Q: An exposed tryptophan sits on a strand of this target, a putative restriction endonuclease domain-containing protein from Actinoplanes. How does a 66-residue minibinder meet it?

Target: MTFNHVVFDHVPPWTEDEYLALDETTSLVELVRGALWVSPSPNDGFHQEVLGQLVGVLRTAAANTEFEAVGRVNARLAPDTITNPDFVVATKAGRGTLVVDAANIRLIGEITTPDSALIDRSFKPHLYAAAGIEWFLLVELDYATYSAALRLHRLATDHYVKHAAAKPGQSLKLDDPFSCEIDAAALVRT

Starting binder: MKIIFDSLEQFKEFINDLHKYEKEYKEEFDEKVESIAEAMYEEAKEKKFKNFEFDLDKDEIKEIKN

The two are predicted to dock like this:
Amino acid sequence: MTFNHVVFDHVPPWTEDEYLALDETTSLVELVRGALWVSPSPNDGFHQEVLGQLVGVLRTAAANTEFEAVGRVNARLAPDTITNPDFVVATKAGRGTLVVDAANIRLIGEITTPDSALIDRSFKPHLYAAAGIEWFLLVELDYATYSAALRLHRLATDHYVKHAAAKPGQSLKLDDPFSCEIDAAALVRT
Amino acid sequence: MKIIFDSLEQFKEFINDLHKYEKEYKEEFDEKVESIAEAMYEEAKEKKFKNFEFDLDKDEIKEIKN
């Protein structure tokens, strides 16, 4: 039975166990308040290159700390909400971890493209804020120039406020949970 | 991107979340998304859809049948 048949025969709402048992390789599938959100899996080289470079920078800066920088993982924001952010900085995210609890996530990140669904970009930061995640880092790609811009947001009670930004060619400074300078040009340098 | 809803109630909860987030994050919130979602909810309700997908790239809903 294909993924579509499994989803269409399901009795609502989806539980975490049912969600994690899905075997889908061509689409990104997230669980949001019990509903499945289905997107094309990002597979273009530019997105993958920026992701790899950024995680590499974060991993280097996280060395000798309790934090790990990892690429796409399951982030449990609530019992009925599991997203797949492009990257996170978290504790307890080591080898063999299938799901990272929001309480262990210090920074959550999304790399968006012009073709990304607007609701995905508008709605997910609110989920992250509601889950109490201190830092939200948005990386915006421009495919016309092959450049990246960075926008760092900090949690203020129950919503994000702008904290720092880097236009293409600038650097963004992260001081918490560790010191890290992110050179936007270095993320796209081939 | 598609969101698969198993009921009108689930879709209504999604719309309620959009309203809440729009009030709190106006600078980063796209007001068109909320109005489109409300229109799609009313269409699904009028057509009595029970299990359906909301295609956010096409601004369409489609009933899901086995």
């Amino acid at each position: 039975m294909t993924f579509n048949h499994v989803v269409f025969d399901h009795v609502p709402p989806w539980t975490e166990d049912e969600y994690l048992a899905l075997d889908e390789t061509t689409s990104l599938v997230e669980l949001v308040r019990g509903a499945l959100w289905v997107s094309p899996s990002p597979n273009d080289g530019f997105h993958q290159e920026v992701l790899g470079q950024l995680v590499g920078v974060l991993r280097t800066a996280a060395a000798n700390t309790e934090f790990e920088a990892v690429g796409r993982v399951n982030a449990r924001l609530a019992p009925d909400t599991i997203t797949n952010p492009d990257f996170v900085v978290a504790t307890k995210a080591g080898r063999g971890t299938l799901v990272v609890d929001a309480a262990n996530i210090r920074l959550i990140g999304e790399i968006t493209t012009p073709d990304s669904a607007l609701i995905d970009r508008s709605f997910k930061p609110h989920l992250y804020a509601a889950a109490g995640i201190e830092w939200f880092l948005l990386v915006e790609l421009d495919y016309a120039t092959y450049s990246a811009a960075l926008r760092l947001h900090r949690l203020a009670t129950d919503h994000y406020v702008k904290h720092a930004a880097a236009k293409p060619g600038q650097s963004l400074k992260l001081d918490d949970p560790f010191s890290c300078e992110i050179d936007a040009a270095a993320l796209v340098r081939t | 991107m598609k969101i698969i809803f198993d009921s009108l109630e689930q879709f209504k909860e999604f719309i309620n979340d959009l309203h809440k987030y729009e009030k709190e994050y106006k600078e980063e919130f796209d007001e068109k998304v909320e109005s489109i979602a409300e229109a799609m909810y009313e269409e699904a309700k009028e057509k009595k859809f029970k299990n359906f997908e909301f295609d956010l790239d096409k601004d369409e809903i489609k009933e899901i049948k086995n």

A: Every structure and binding effect described here is computed, not measured. The binder's first strand pairs with the backbone of target Leu36 and Val38, while its Met1, Ile3 and Phe14 gather around that tryptophan, Trp37. Its first helix lies across target Phe123 and His126.

Q: In the first trial, does changing binder methionine 1 to isoleucine, glutamate 24 to methionine and asparagine 66 to serine render it less effective at binding?

A: Yes, it is predicted to be less effective, so the start remains the running best. Binder Met24 removes a negative charge near target Asp158, and Ser66 meets target Phe8. But the shorter Ile1, though still against target Trp37, loses Ile119, which may outweigh those gains.

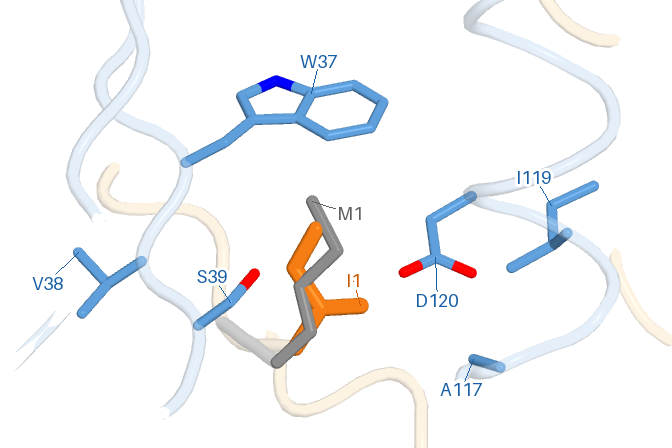
Methionine 1 to isoleucine near target Trp37 and Ile119, with the old side chain gray, the new one orange and target residues blue. In every panel, a dashed line is a polar contact in that particular model; the text follows the consensus of the predictions, so the two can differ.

Q: Verdict on aspartate 6 to glycine, aspartate 17 to glutamate, lysine 20 to glutamate and glutamate 24 to lysine?

A: Beneficial, by prediction, and all four carry forward. The binder's longer Glu17 keeps the salt bridge to target Arg33 and adds a hydrogen bond to His126. Its Lys24 turns repulsion from target Asp158 into a salt bridge. These two plausibly help most, since Gly6 and Glu20 only graze the target, but neither is tested alone.

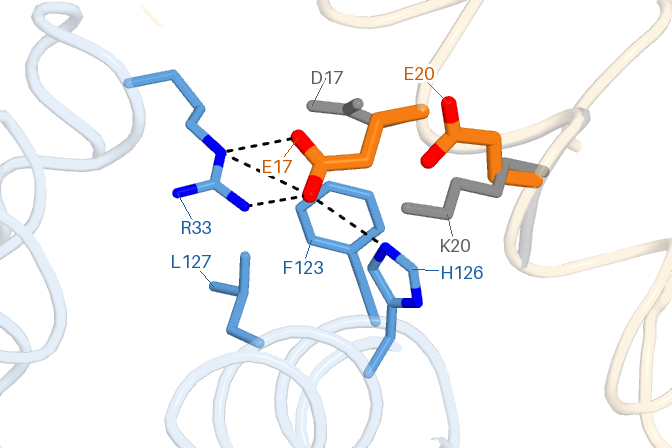
Aspartate 17 to glutamate and lysine 20 to glutamate, near target Arg33 and His126.

Q: Good or bad for binding: methionine 1 to arginine, isoleucine 3 to methionine and phenylalanine 14 to isoleucine?

A: Very bad, the prediction says, and no reliable bound arrangement emerges. All three original side chains touch target Trp37, so replacing them together may dismantle its hydrophobic cover.

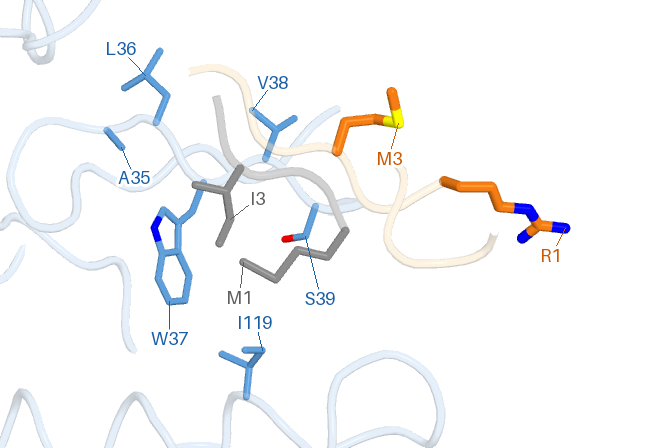
Methionine 1 to arginine and isoleucine 3 to methionine, laid onto the earlier pose near target Trp37 and Ile119.

Q: What is the expected outcome of isoleucine 3 to phenylalanine, tyrosine 21 to phenylalanine and isoleucine 64 to valine?

A: Probably much diminished binding. In the running best, Ile3 meets target Trp37, Tyr21 meets target Ser122 and His126, and Ile64 meets target Phe8. The variant cannot be placed with confidence, so the cause stays open.

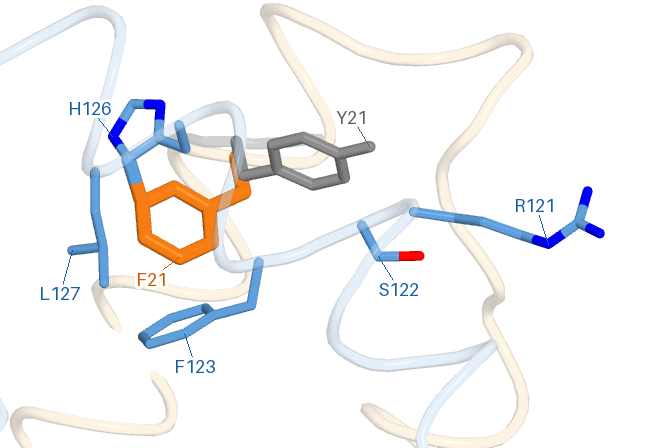
Tyrosine 21 to phenylalanine, near target Ser122 and His126.

Q: Explain what lysine 2 to leucine, isoleucine 15 to leucine, glutamate 20 to lysine and isoleucine 64 to valine do to binding.

A: They greatly impair predicted binding, again leaving the binder's position uncertain. Beforehand, binder Lys2 pairs with target Val38 through its backbone and Ile64 touches target Phe8, while the other two make little or no contact. That does not explain so large a loss.

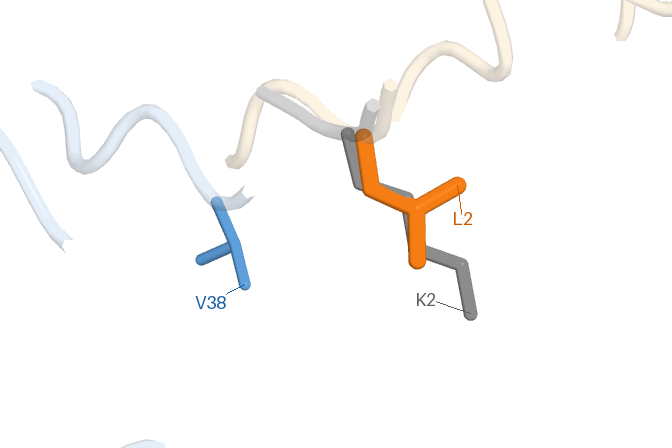
Lysine 2 to leucine, beside target Val38.

Q: Does tyrosine 21 to alanine render the binder less effective?

A: No, more effective in the model, and this becomes the running best. The binder's tyrosine lies against target Ser122 and His126; alanine sits against Phe123 and His126. Binder Leu18 also gains target Ile119, suggesting that a small side chain lets the helix settle more snugly.

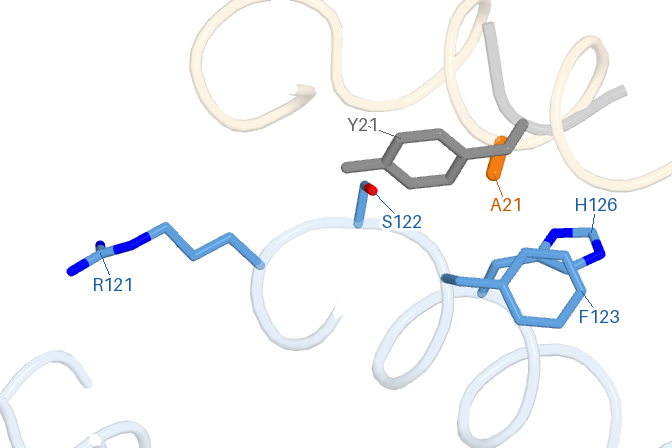
Tyrosine 21 to alanine, near target Ser122, Phe123 and His126.

Q: Verdict on asparagine 16 to aspartate and glutamate 43 to leucine?

A: Computed to be beneficial, so both stay. Neither position steadily touches the target before or after. Elsewhere, binder Asn51 gains target Val11 and Met1 loses target Ala117, but the contacts offer no clear explanation.

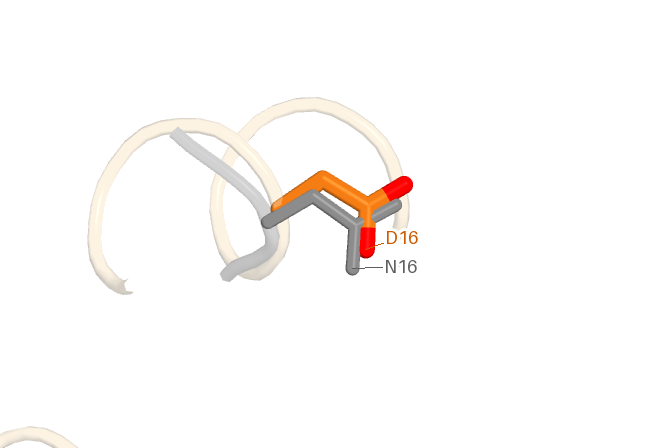
Asparagine 16 to aspartate, with no target residue close enough to draw.

Q: Good or bad for binding: glutamate 27 to histidine?

A: Neither; predicted binding is about the same, and the running best stands. In this comparison, neither side chain makes a lasting contact from its binder loop.

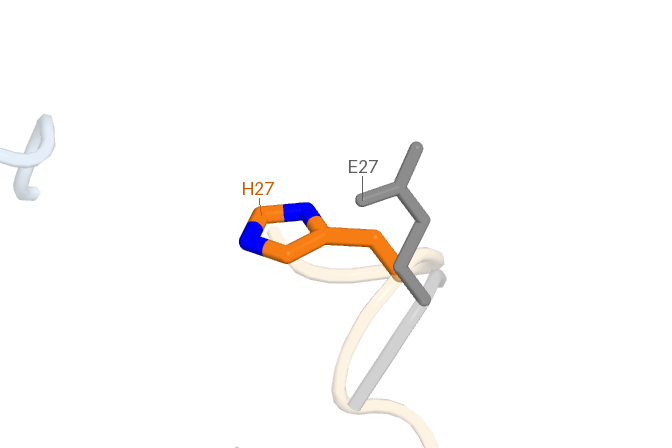
Glutamate 27 to histidine, with no target residue close enough to draw.

Q: What is the expected outcome of that substitution together with valine 33 to isoleucine?

A: Probably unchanged binding, and the pair is not kept. Binder His27 still has no partner. Position 33, in the binder's second helix, loses its contact with target Leu118 at little apparent cost.

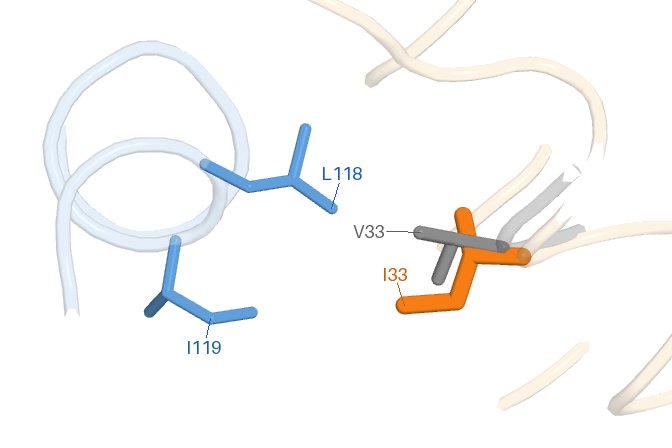
Valine 33 to isoleucine, near target Leu118 and Ile119.

Q: Explain what isoleucine 3 to phenylalanine, phenylalanine 5 to isoleucine, glutamate 17 to aspartate and phenylalanine 29 to histidine do.

A: They severely impair modelled binding. Binder Phe3 still meets target Trp37, and Asp17 retains the bonds to target Arg33 and His126. However, Ile5 only brushes target Ala35, and His29 only brushes target Ser122, where the phenylalanines make firm contact. Looser packing may contribute, though no single substitution can be blamed.

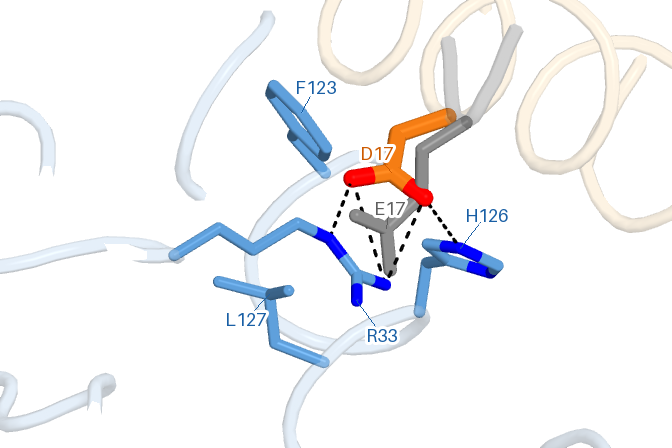
Glutamate 17 to aspartate, near target Arg33, Phe123 and His126.

Q: Does isoleucine 3 to phenylalanine with alanine 21 to asparagine render the binder less effective?

A: Yes, less effective by prediction, despite added contacts. Binder Phe3 reaches target Ile119 as well as Trp37, and Asn21 hydrogen-bonds to the target backbone at Arg121, Ser122 and His126. Yet binder Tyr25 loses target His126. Asparagine may crowd the helix or be costly to bury, and Phe3 could share responsibility.

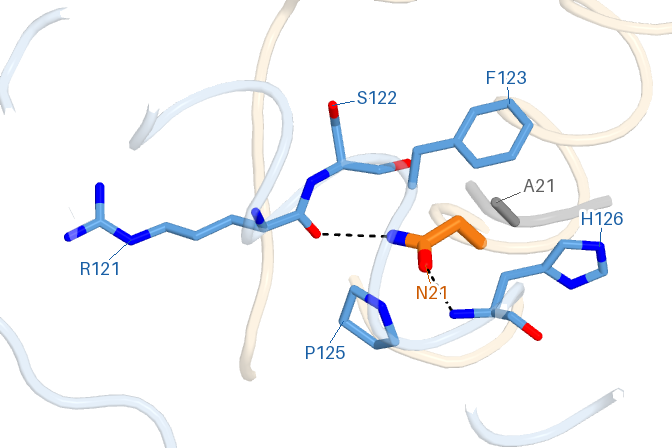
Alanine 21 to asparagine, near target Arg121, Ser122 and His126.

Q: Verdict on leucine 18 to aspartate and isoleucine 64 to tyrosine?

A: Strongly detrimental in the model. Binder Tyr64 adds a hydrogen bond to the backbone of target Phe8. But where leucine offers target Phe123 a greasy surface, Asp18 presses a charge against both Phe123 and Ile119. Shielding that charge from water is the likelier penalty.

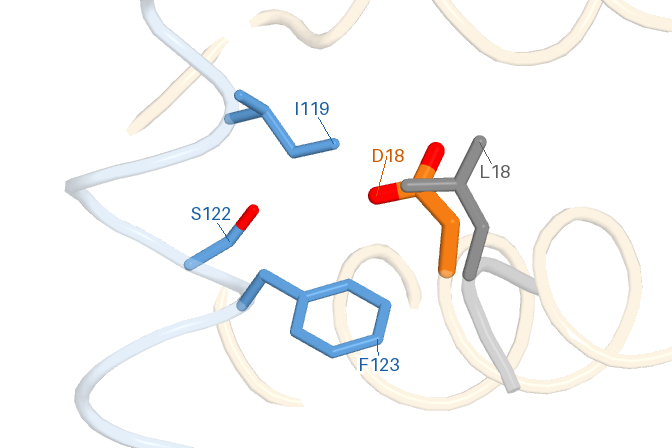
Leucine 18 to aspartate, near target Ile119 and Phe123.

Q: Good or bad for binding: alanine 21 to leucine and asparagine 51 to tyrosine?

A: Bad, as computed. Binder Tyr51 spreads beyond target Val11 to His10 and Pro12, hydrogen-bonding to the target backbone, and Leu21 adds target Ser122. Meanwhile, binder Glu17, Lys24 and Tyr25 lose packing against target His126, His159 and Pro125, respectively. The bulkier leucine may prop the helix away.

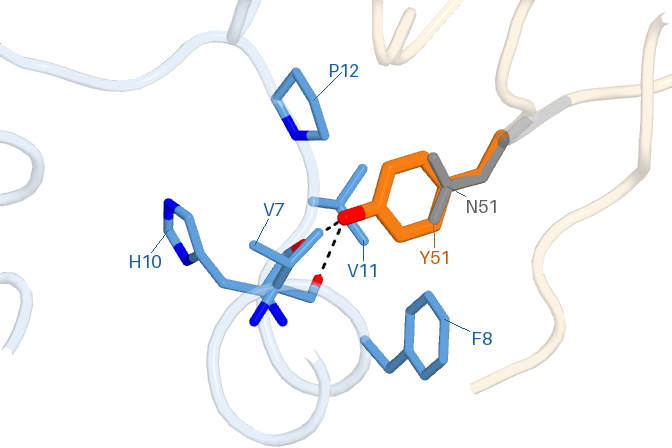
Asparagine 51 to tyrosine, near target His10, Val11 and Pro12.

Q: What is the expected outcome of isoleucine 4 to valine, glutamate 28 to lysine, phenylalanine 29 to leucine and aspartate 30 to arginine?

A: Probably greatly diminished binding. Binder Val4 preserves strand pairing but loses target Pro12. In the binder's loop, Lys28 forfeits the salt bridge to target Arg151, Leu29 trades target Ser122 for Leu118, and Arg30 leaves target Leu118. Turning an acidic loop positive near an arginine plausibly hurts.

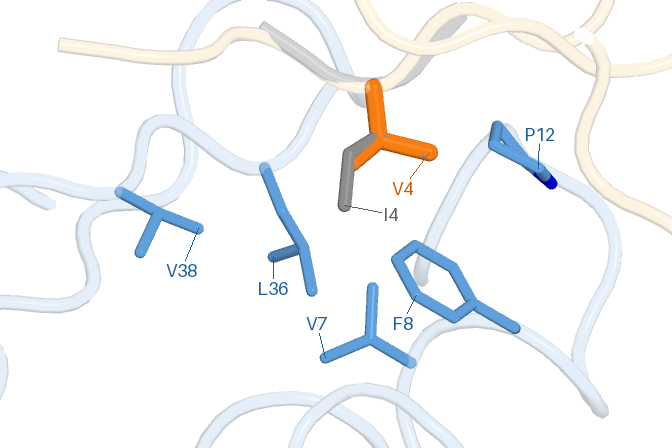
Isoleucine 4 to valine, near target Phe8, Pro12 and Leu36.

Q: Explain what glycine 6 to serine, phenylalanine 29 to serine and valine 33 to isoleucine do.

A: They enhance predicted binding and join the running best. All three positions give up their target contacts, so the benefit seems indirect. Binder Ala21 and Glu22 now engage target Ser122, and Met1 regains target Ala117, although Lys24 loses its salt bridge and Asn51 leaves target Val11. The first helix may simply sit better.

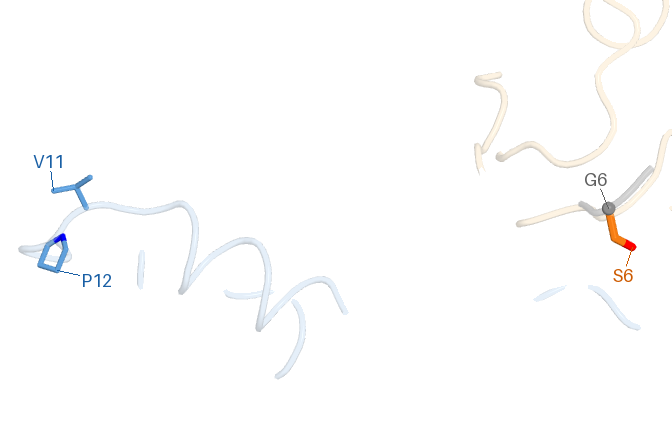
Glycine 6 to serine, near target Val11 and Pro12.

Q: Do phenylalanine 14 to tyrosine, glutamate 17 to glutamine and glutamate 27 to aspartate render the binder less effective?

A: Yes, predicted binding weakens. Binder Tyr14 loses target Ile119, as do Met1 and Leu18, perhaps because a hydroxyl disturbs that hydrophobic cluster. Neutral Gln17 loses the salt bridge to target Arg33, though binder Glu13 takes it up. The shorter Asp27 misses target Lys162, which Glu27 reaches in the running best.

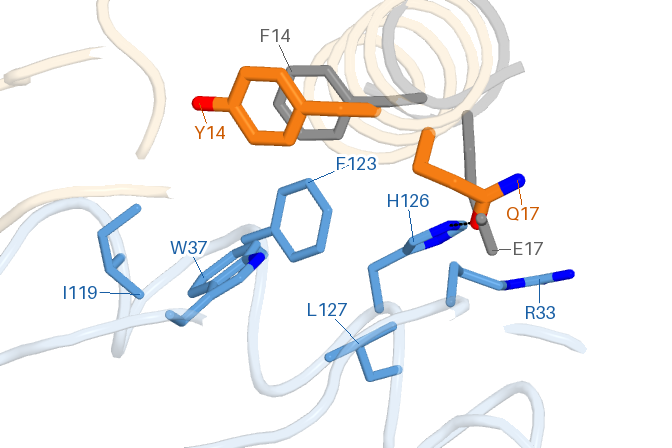
Glutamate 17 to glutamine and phenylalanine 14 to tyrosine, near target Arg33, Trp37 and Phe123.

Q: Which design is best overall?

A: The one from the fifteenth trial, predicted to bind far better than the start, with a confidently modelled interface. It carries Ser6, Asp16, Glu17, Glu20, Ala21, Lys24, Ser29, Ile33 and Leu43.

Final binder: MKIIFSSLEQFKEFIDELHEAEKKYKEESDEKIESIAEAMYELAKEKKFKNFEFDLDKDEIKEIKN

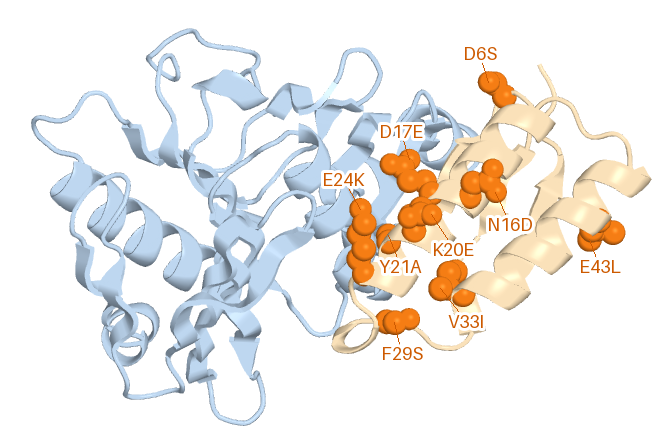
The final complex, with the target pale blue, the binder pale orange and side chains that differ from the start as orange spheres.

Q: What does this target want from a binder?

A: The predictions favor a strand paired with target Leu36 and Val38, and hydrophobic binder residues Met1, Ile3, Phe14 and Leu18 over target Trp37, Ile119 and Phe123. They favor a small residue at binder position 21, where alanine is the only improvement shown in isolation, with Tyr25 nearby against target Pro125 and His126. Around this core, they favor binder glutamates at 17, 27 and 28, facing target Arg33, Lys162 and Arg151.

They appear to disfavor polar groups in the hydrophobic patch, bulk at position 21 and positive charges in the acidic loop, although most of that evidence comes from combined substitutions. An added contact is no assurance of better predicted binding, especially when neighboring residues lose theirs.